Designing a minibinder against the copper chaperone PCu(A)C

The surface our binder covers on PCu(A)C, a copper chaperone from Dasania, is made of beta strands and their neighboring loops. It offers an exposed strand edge for backbone hydrogen bonds, beside a patch where histidines mix with methionines and other hydrophobic side chains. All structures and binding effects here are computed estimates, which only experiments could confirm.

The target sequence, which may be one domain of the protein, is: MRIIVTCLLLMMAGWVQAELKIEQAYVRGLPPGQPNTAAFMSLNNTGSQPLTLTAISSPAAQSVELHTSRQHGDMVHMEKLDSLQIAAAETVVLQPGGHHLMLLGLHQPLAEGDSVILQFSFSDGSQTSAKLAVRSVLNEPAAQQHQHHH

The 63-residue starting binder is: QSFLMSIAELRRRLRRRLEEGGGGVNIPKLVDEIAEAQGDTSPEAKAEIARRLEILLEEIFAE

Co-folded model of the target and the binder:
Amino acid sequence: MRIIVTCLLLMMAGWVQAELKIEQAYVRGLPPGQPNTAAFMSLNNTGSQPLTLTAISSPAAQSVELHTSRQHGDMVHMEKLDSLQIAAAETVVLQPGGHHLMLLGLHQPLAEGDSVILQFSFSDGSQTSAKLAVRSVLNEPAAQQHQHHH
Amino acid sequence: QSFLMSIAELRRRLRRRLEEGGGGVNIPKLVDEIAEAQGDTSPEAKAEIARRLEILLEEIFAE
Repeated sequence: MRIIVTCLLLMMAGWVQAELKIEQAYVRGLPPGQPNTAAFMSLNNTGSQPLTLTAISSPAAQSVELHTSRQHGDMVHMEKLDSLQIAAAETVVLQPGGHHLMLLGLHQPLAEGDSVILQFSFSDGSQTSAKLAVRSVLNEPAAQQHQHHH
Repeated sequence: QSFLMSIAELRRRLRRRLEEGGGGVNIPKLVDEIAEAQGDTSPEAKAEIARRLEILLEEIFAE
């Protein structure tokens, strides 16, 4: 009886979910043989407290990192970010040419129709998981204009 | 008429530009250079080059 109650309390404490909505999320599908790919999404903090994203993982890859492109003059530099703060009521967009997630060391090729699970961990001990569809680069919003060509 | 550069050639060009730029690269300029070398400077061709360079930039950075 007491062991069951203790286990429930531990499960409820781990059940405290971040007040974060993950929207318009997908993983880029690349041709076979590409060891890494990107994931994009909007991170909407619907809570009253800031959230600090400190780790991401996925069973689909060896590791997941938060990367950003920074412009210095005419030059673009890539950087790894160790964390990302999302202010209360803020939406942070992860997109090409800005902040984005990199799935490094994919265990299998990813194709349109596949799904990838991402697990997000925050500094306050809260967590969120998301299931992302894989979209071929041909079906990205900018790629909607692909026509038949000779 | 137009020819696509191999991924290996794109990677070599990107890596060279990163070395010359001290870890940074002028992406719009490199896209223009590659589009001209491929013989296709259409907006669609340039968008595809930019997408390939973004992917390769992440690969080089992750090394």

At the outset, the binder's short strand lies along target V76 and H77. Its third helix crosses the adjoining patch, where binder E54 forms a salt bridge with target R28 and binder E58 hydrogen-bonds to target H67 and H100. Each new design mutates the best one so far, called the working design, and is compared with it.

Consider R51K/I55L, in the third helix: does predicted binding drop? Yes, it drops sharply. Binder R51 originally rests against target V137, and binder I55 against target L30, but the variant has no reliable bound structure. Both mutations look conservative, yet lysine lacks arginine's flat guanidinium group and leucine branches at a different carbon from isoleucine. Either could spoil the fit, and neither is kept.

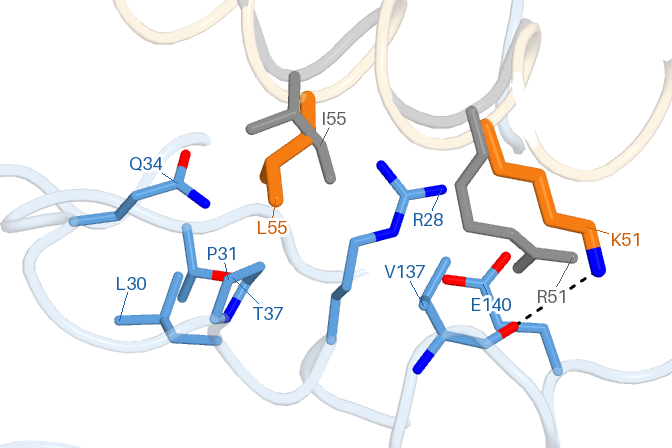
Binder mutations R51K and I55L near target R28, L30 and V137, with old side chains gray, new ones orange and target residues blue. The close-ups each come from a single predicted structure, whose polar contacts are dashed; the text follows the consensus of the predictions, so the two can differ.

Is V25M/F61V predicted to bind more tightly than the working design? No, far less tightly, and the pair is dropped. Binder V25 pairs its backbone with target V76, while F61, just past the third helix, lies against target H67, M78, E79 and K80. No dependable placement emerges for the variant. Methionine favors strands less than valine, and valine covers less surface than phenylalanine, but we cannot tell whether either difference is responsible.

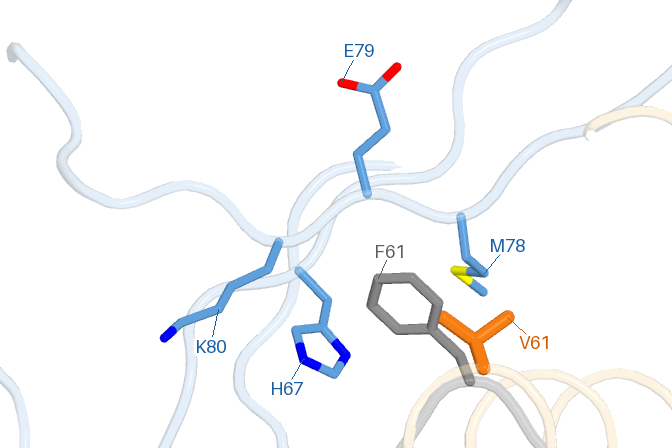
Binder F61V near target H67, M78, E79 and K80, with the variant laid onto the earlier design's pose.

Is modelled binding impaired by R51Y/E58Y? Yes, severely, so the starting design stays. Besides changing the residue against target V137, this replaces binder E58, which hydrogen-bonds to target histidines and sits against target M78 and M102. A bulky, neutral tyrosine may suit that site poorly, though the variant yields no trustworthy complex in which to check.

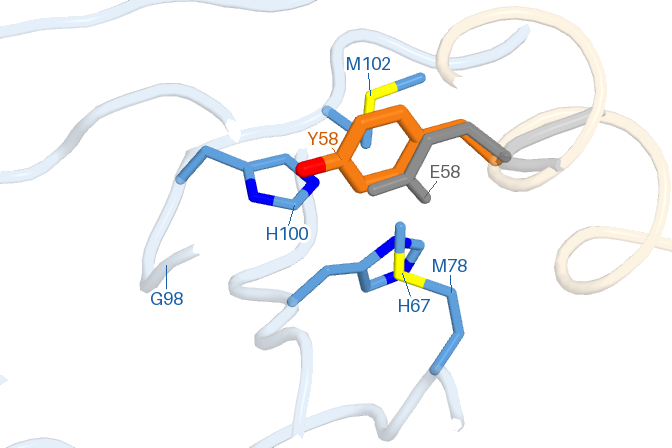
Binder E58Y near target H67, M78, H100 and M102, with the variant overlaid on the earlier pose.

Would you expect I7T, in the first helix, to improve on the working design? It does not; the predictions are roughly equal. Neither isoleucine nor the smaller, polar threonine makes a lasting target contact here. Binder E54 loses its packing on target P96 at no evident cost, and I7 is retained.

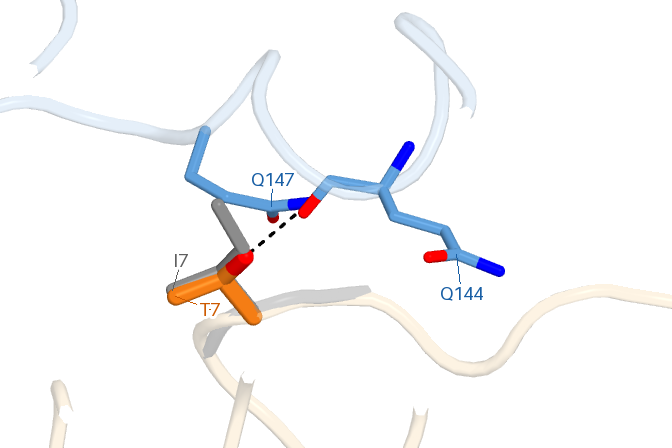
Binder I7T near target Q144 and Q147, with the old binder laid onto the new pose.

Now judge E59Q, at the end of the third helix: does computed binding fall? No, it climbs. Binder E59 only grazes target Q34, whereas Q59 hydrogen-bonds to it. Glutamine keeps glutamate's reach but sheds the charge and can donate as well as accept hydrogen bonds, which plausibly suits a partner that is itself an amide. E59Q enters the working design.

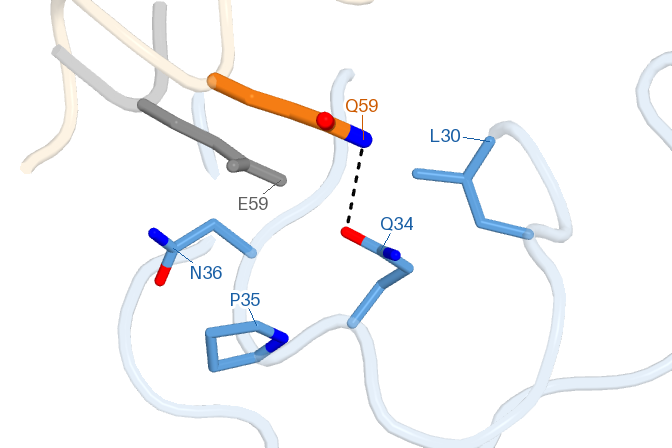
Binder E59Q beside target L30, Q34, P35 and N36.

Does F61P bind more tightly in the prediction? Yes, more tightly, and it is carried forward. Where phenylalanine lies on target H67, M78 and E79, proline settles against target M102 and L104, and the binder shifts position. Binder G23 gains a backbone hydrogen bond with target M78, binder N26 moves from target D74 to M75, and binder I55 reaches target V137, while binder E58 leaves target M78. The compact, rigid ring seems to allow a better seating of the whole binder, so the benefit may extend well beyond its own contacts.

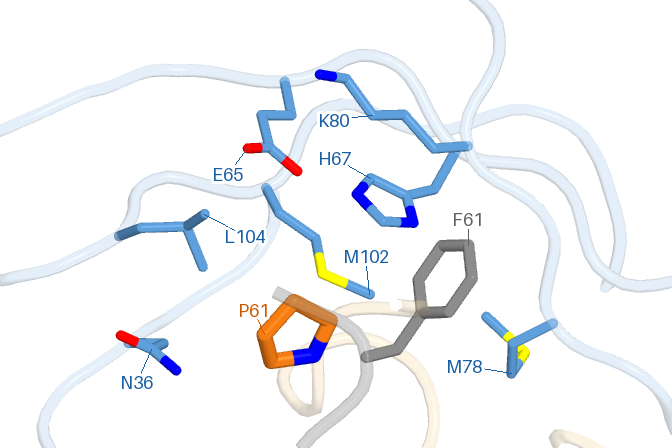
Binder F61P among target H67, M78, K80, M102 and L104.

Does L18Y, in the first helix, impair predicted binding? Yes, it does. Binder L18 scarcely reaches target M78, while tyrosine packs against it, and binder G23 gains a backbone hydrogen bond to target H77. However, binder Q59 loses its packing on target L30. The larger ring may disturb the seating elsewhere, though the contacts do not clearly explain the loss. L18 stays.

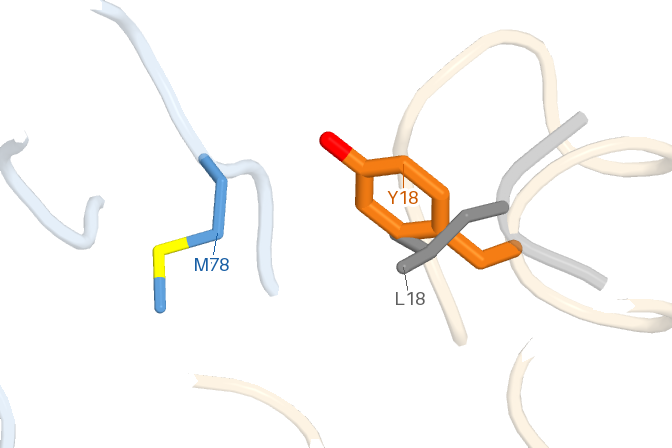
Binder L18Y beside target M78.

Is M5E/E58D predicted to be an improvement? No, it is a large step backward and is discarded. Binder M5, near the N-terminus, only brushes target P141. Binder E58, in the shifted arrangement, forms a salt bridge with target R28, hydrogen-bonds to the backbone of target G97, and packs on target F40, P96 and H100. The variant has no convincing bound structure. Aspartate keeps the charge but is one carbon shorter, so lost reach is a likely cause, although M5E could contribute.

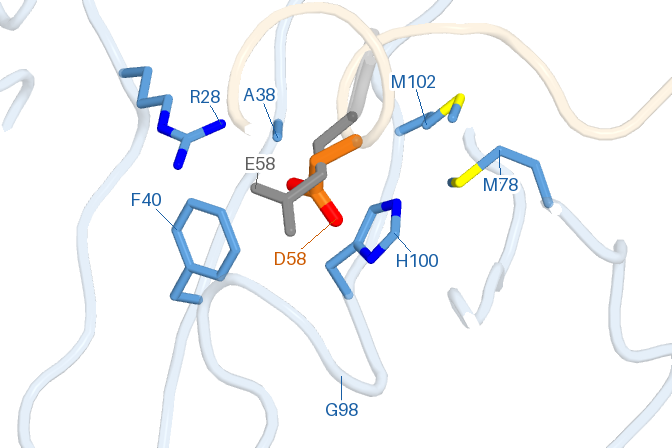
Binder E58D near target R28, F40, H100 and M102, with the variant superimposed on the earlier pose.

Take Q59K/P61E: does modelled binding decline? Yes, steeply, and both mutations are rejected. Binder Q59 now hydrogen-bonds to target Q34 and N36 and rests on target L30 and T37, while binder P61 covers target M102 and L104. No reliable complex is found with the replacements. Lysine cannot mimic an amide, and glutamate would bring charge to a hydrophobic spot, so either might be responsible.

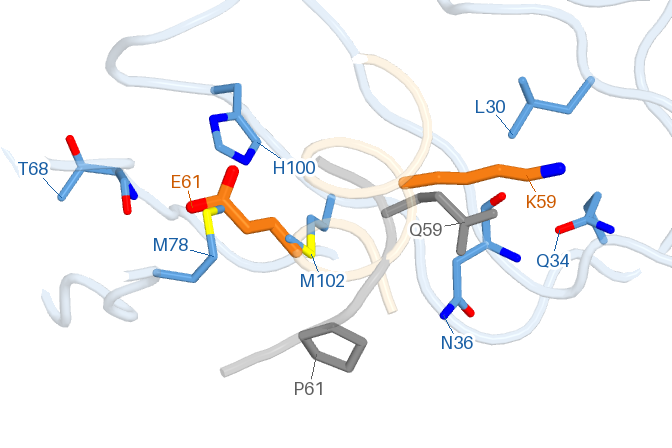
Binder Q59K and P61E near target L30, Q34, N36 and M102, with the variant laid onto the earlier pose.

Is F3L computed to bind more tightly than the working design? No, about as tightly. This position in the binder's N-terminal loop has no persistent target contact with either side chain, which probably explains why exchanging one hydrophobic group for another matters little. F3 remains.

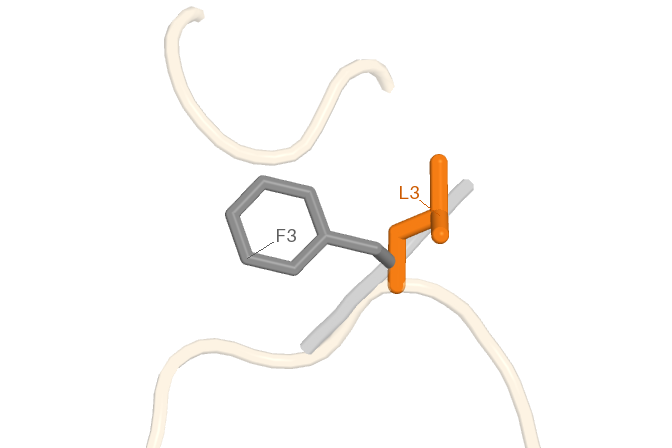
Binder F3L, with the old binder laid onto the new pose and no target residue near enough to draw.

Is predicted binding harmed by R11I/I60V? Yes, it is weakened, and the pair is set aside. Binder R11, in the first helix, packs on target P35, whereas the shorter isoleucine only skims target Q34. Binder position 60 is at the fringe of target M102 either way. Binder I7 gains target P31, but binder I55 loses target V137. Lost packing could account for the result, without telling us which mutation matters.

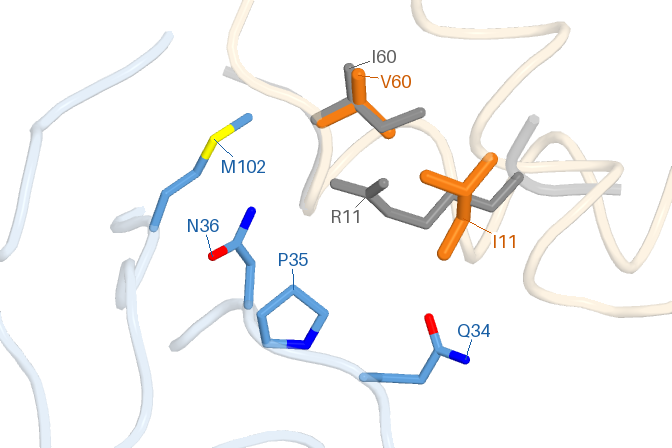
Binder R11I and I60V near target Q34, P35, N36 and M102.

Does P28H, in the second helix, improve the prediction? No, it comes out about even, and proline stays. Binder P28 rests against target D74, and histidine hydrogen-bonds to it instead. A hydrogen bond to a loop aspartate may merely replace one with water, giving little net gain.

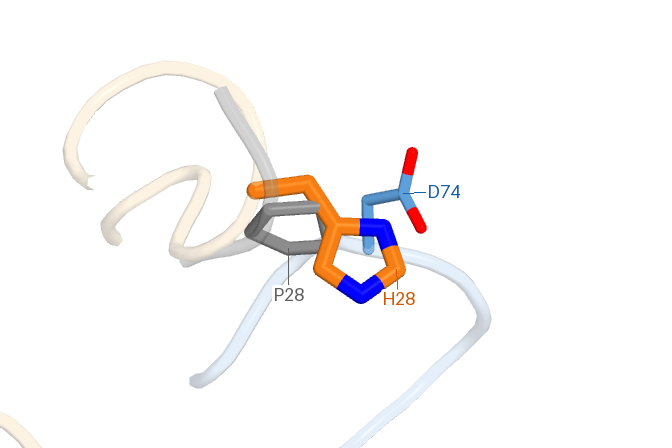
Binder P28H beside target D74.

Next, judge M5L/I55Q: does computed binding drop? Yes, by a wide margin, so neither is kept. Binder position 5 loses only a glancing contact with target P141. Binder I55 packs on target R28, V137 and L138 and makes a backbone hydrogen bond to R28, whereas glutamine hardly reaches R28 and V137. New packing of binder L18 on target M78 does not compensate. Position 55 is the likelier cause, and together with the earlier I55L pair this hints that isoleucine's shape matters as well as its hydrophobicity.

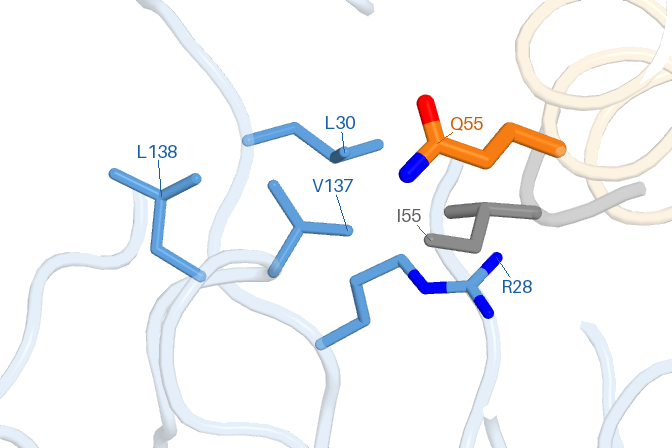
Binder I55Q among target R28, L30, V137 and L138.

Is G23N/P28K predicted to bind more tightly than the working design? Yes, more tightly, and both mutations are adopted. Just before the binder's strand, N23 preserves glycine's backbone hydrogen bond with target M78 and adds side-chain packing on it. Binder K28 lies against target D74, as proline does. Its positive charge could complement the aspartate, but no salt bridge is seen, and the gain belongs to the pair.

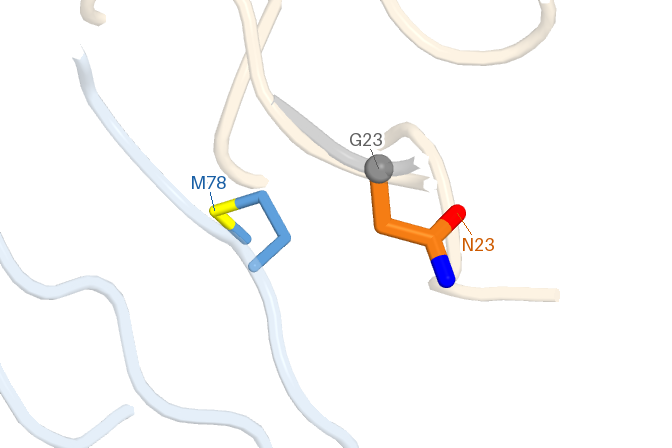
Binder G23N beside target M78.

Does F3H/V25F impair modelled binding? Yes, and the working design stands. Binder position 3 loses a faint contact with target Q144. Binder F25 keeps the backbone pairing with target V76 and adds packing on it. Elsewhere, binder R11 trades packing on target P35 for a hydrogen bond to target Q34, binder I27 gains target D74, binder I7 loses target Q34, and binder I55 loses its hydrogen bond to target R28. These mixed changes offer no clear explanation.

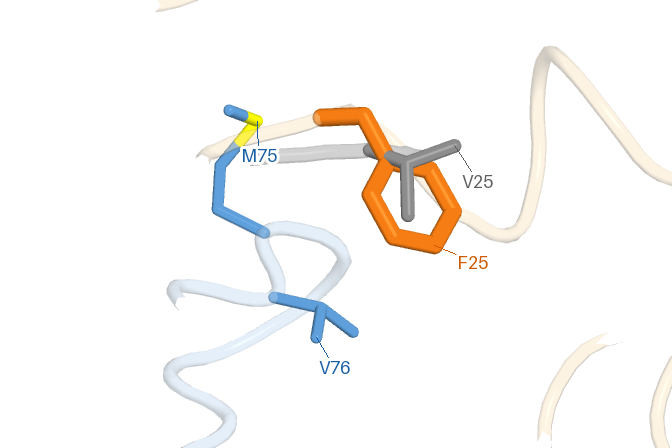
Binder V25F beside target M75 and V76.

Would G24S/E54F be a predicted improvement on the working design? Yes, an improvement, and it is kept. Binder G24 only grazes the target strand, while serine hydrogen-bonds to target H77. Binder E54, by now hardly in contact with target R28, becomes a phenylalanine that packs on target V76, and binder A62 gains a backbone hydrogen bond to target H67. Both mutations plausibly reinforce the grip on the strand, though their shares are unknown. Binder I7, R11 and I55 lose the same contacts as with F3H/V25F, so those losses alone need not weaken predicted binding.

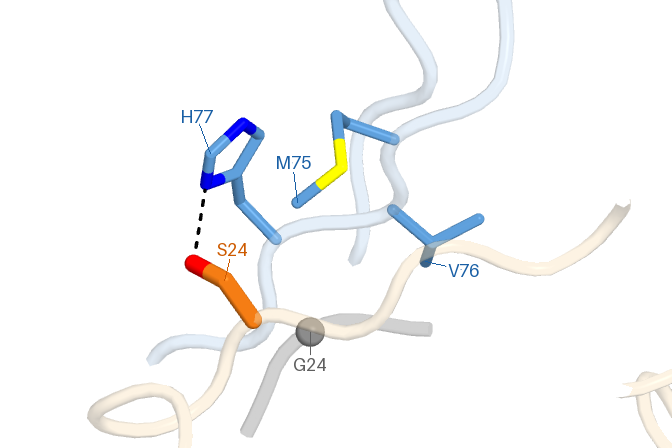
Binder G24S beside target M75, V76 and H77.

The best design overall carries G23N/G24S/P28K/E54F/E59Q/F61P. It is predicted to bind far better than the start, with a confidently modelled interface.

Its sequence is: QSFLMSIAELRRRLRRRLEEGGNSVNIKKLVDEIAEAQGDTSPEAKAEIARRLFILLEQIPAE

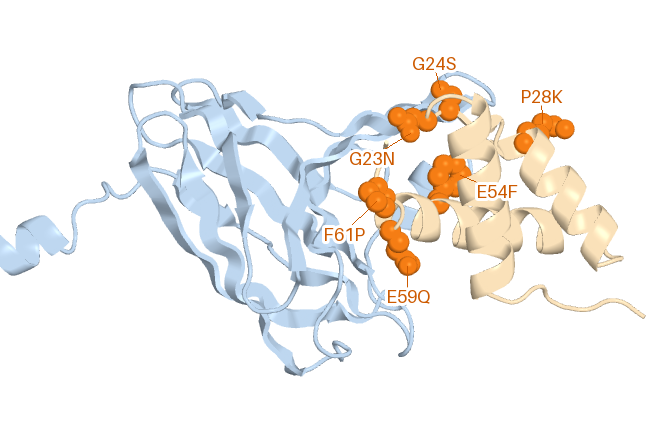
The final complex, with the target pale blue, the binder pale orange and side chains that differ from the start as orange spheres.

For this target, the predictions favor backbone pairing along target D74 to M78, supplied by binder N23, V25 and I27. Around that pairing, they favor a small hydrogen-bonding side chain at binder 24 for target H77, and hydrophobic cover of target V76 and M78 by binder F54 and L57. The support for N23, S24, K28 and F54 comes from paired mutations.

On the adjoining patch, they favor isoleucine at binder 55 against target V137, a full-length glutamate at 58 for target R28 and the G97 backbone, a neutral amide at 59 for target Q34 and N36, and proline at 61 against target M102 and L104. The last two have the clearest evidence, since each helps as a single mutation.

The predictions argue against tyrosine at binder 18. Less certainly, because these changes come in pairs, they argue against larger residues at 25, replacing R11, R51, I55 or E58, and putting lysine at 59 or glutamate at 61. The single mutations at binder 3 and 7, which lack lasting target contacts, bring no predicted gain.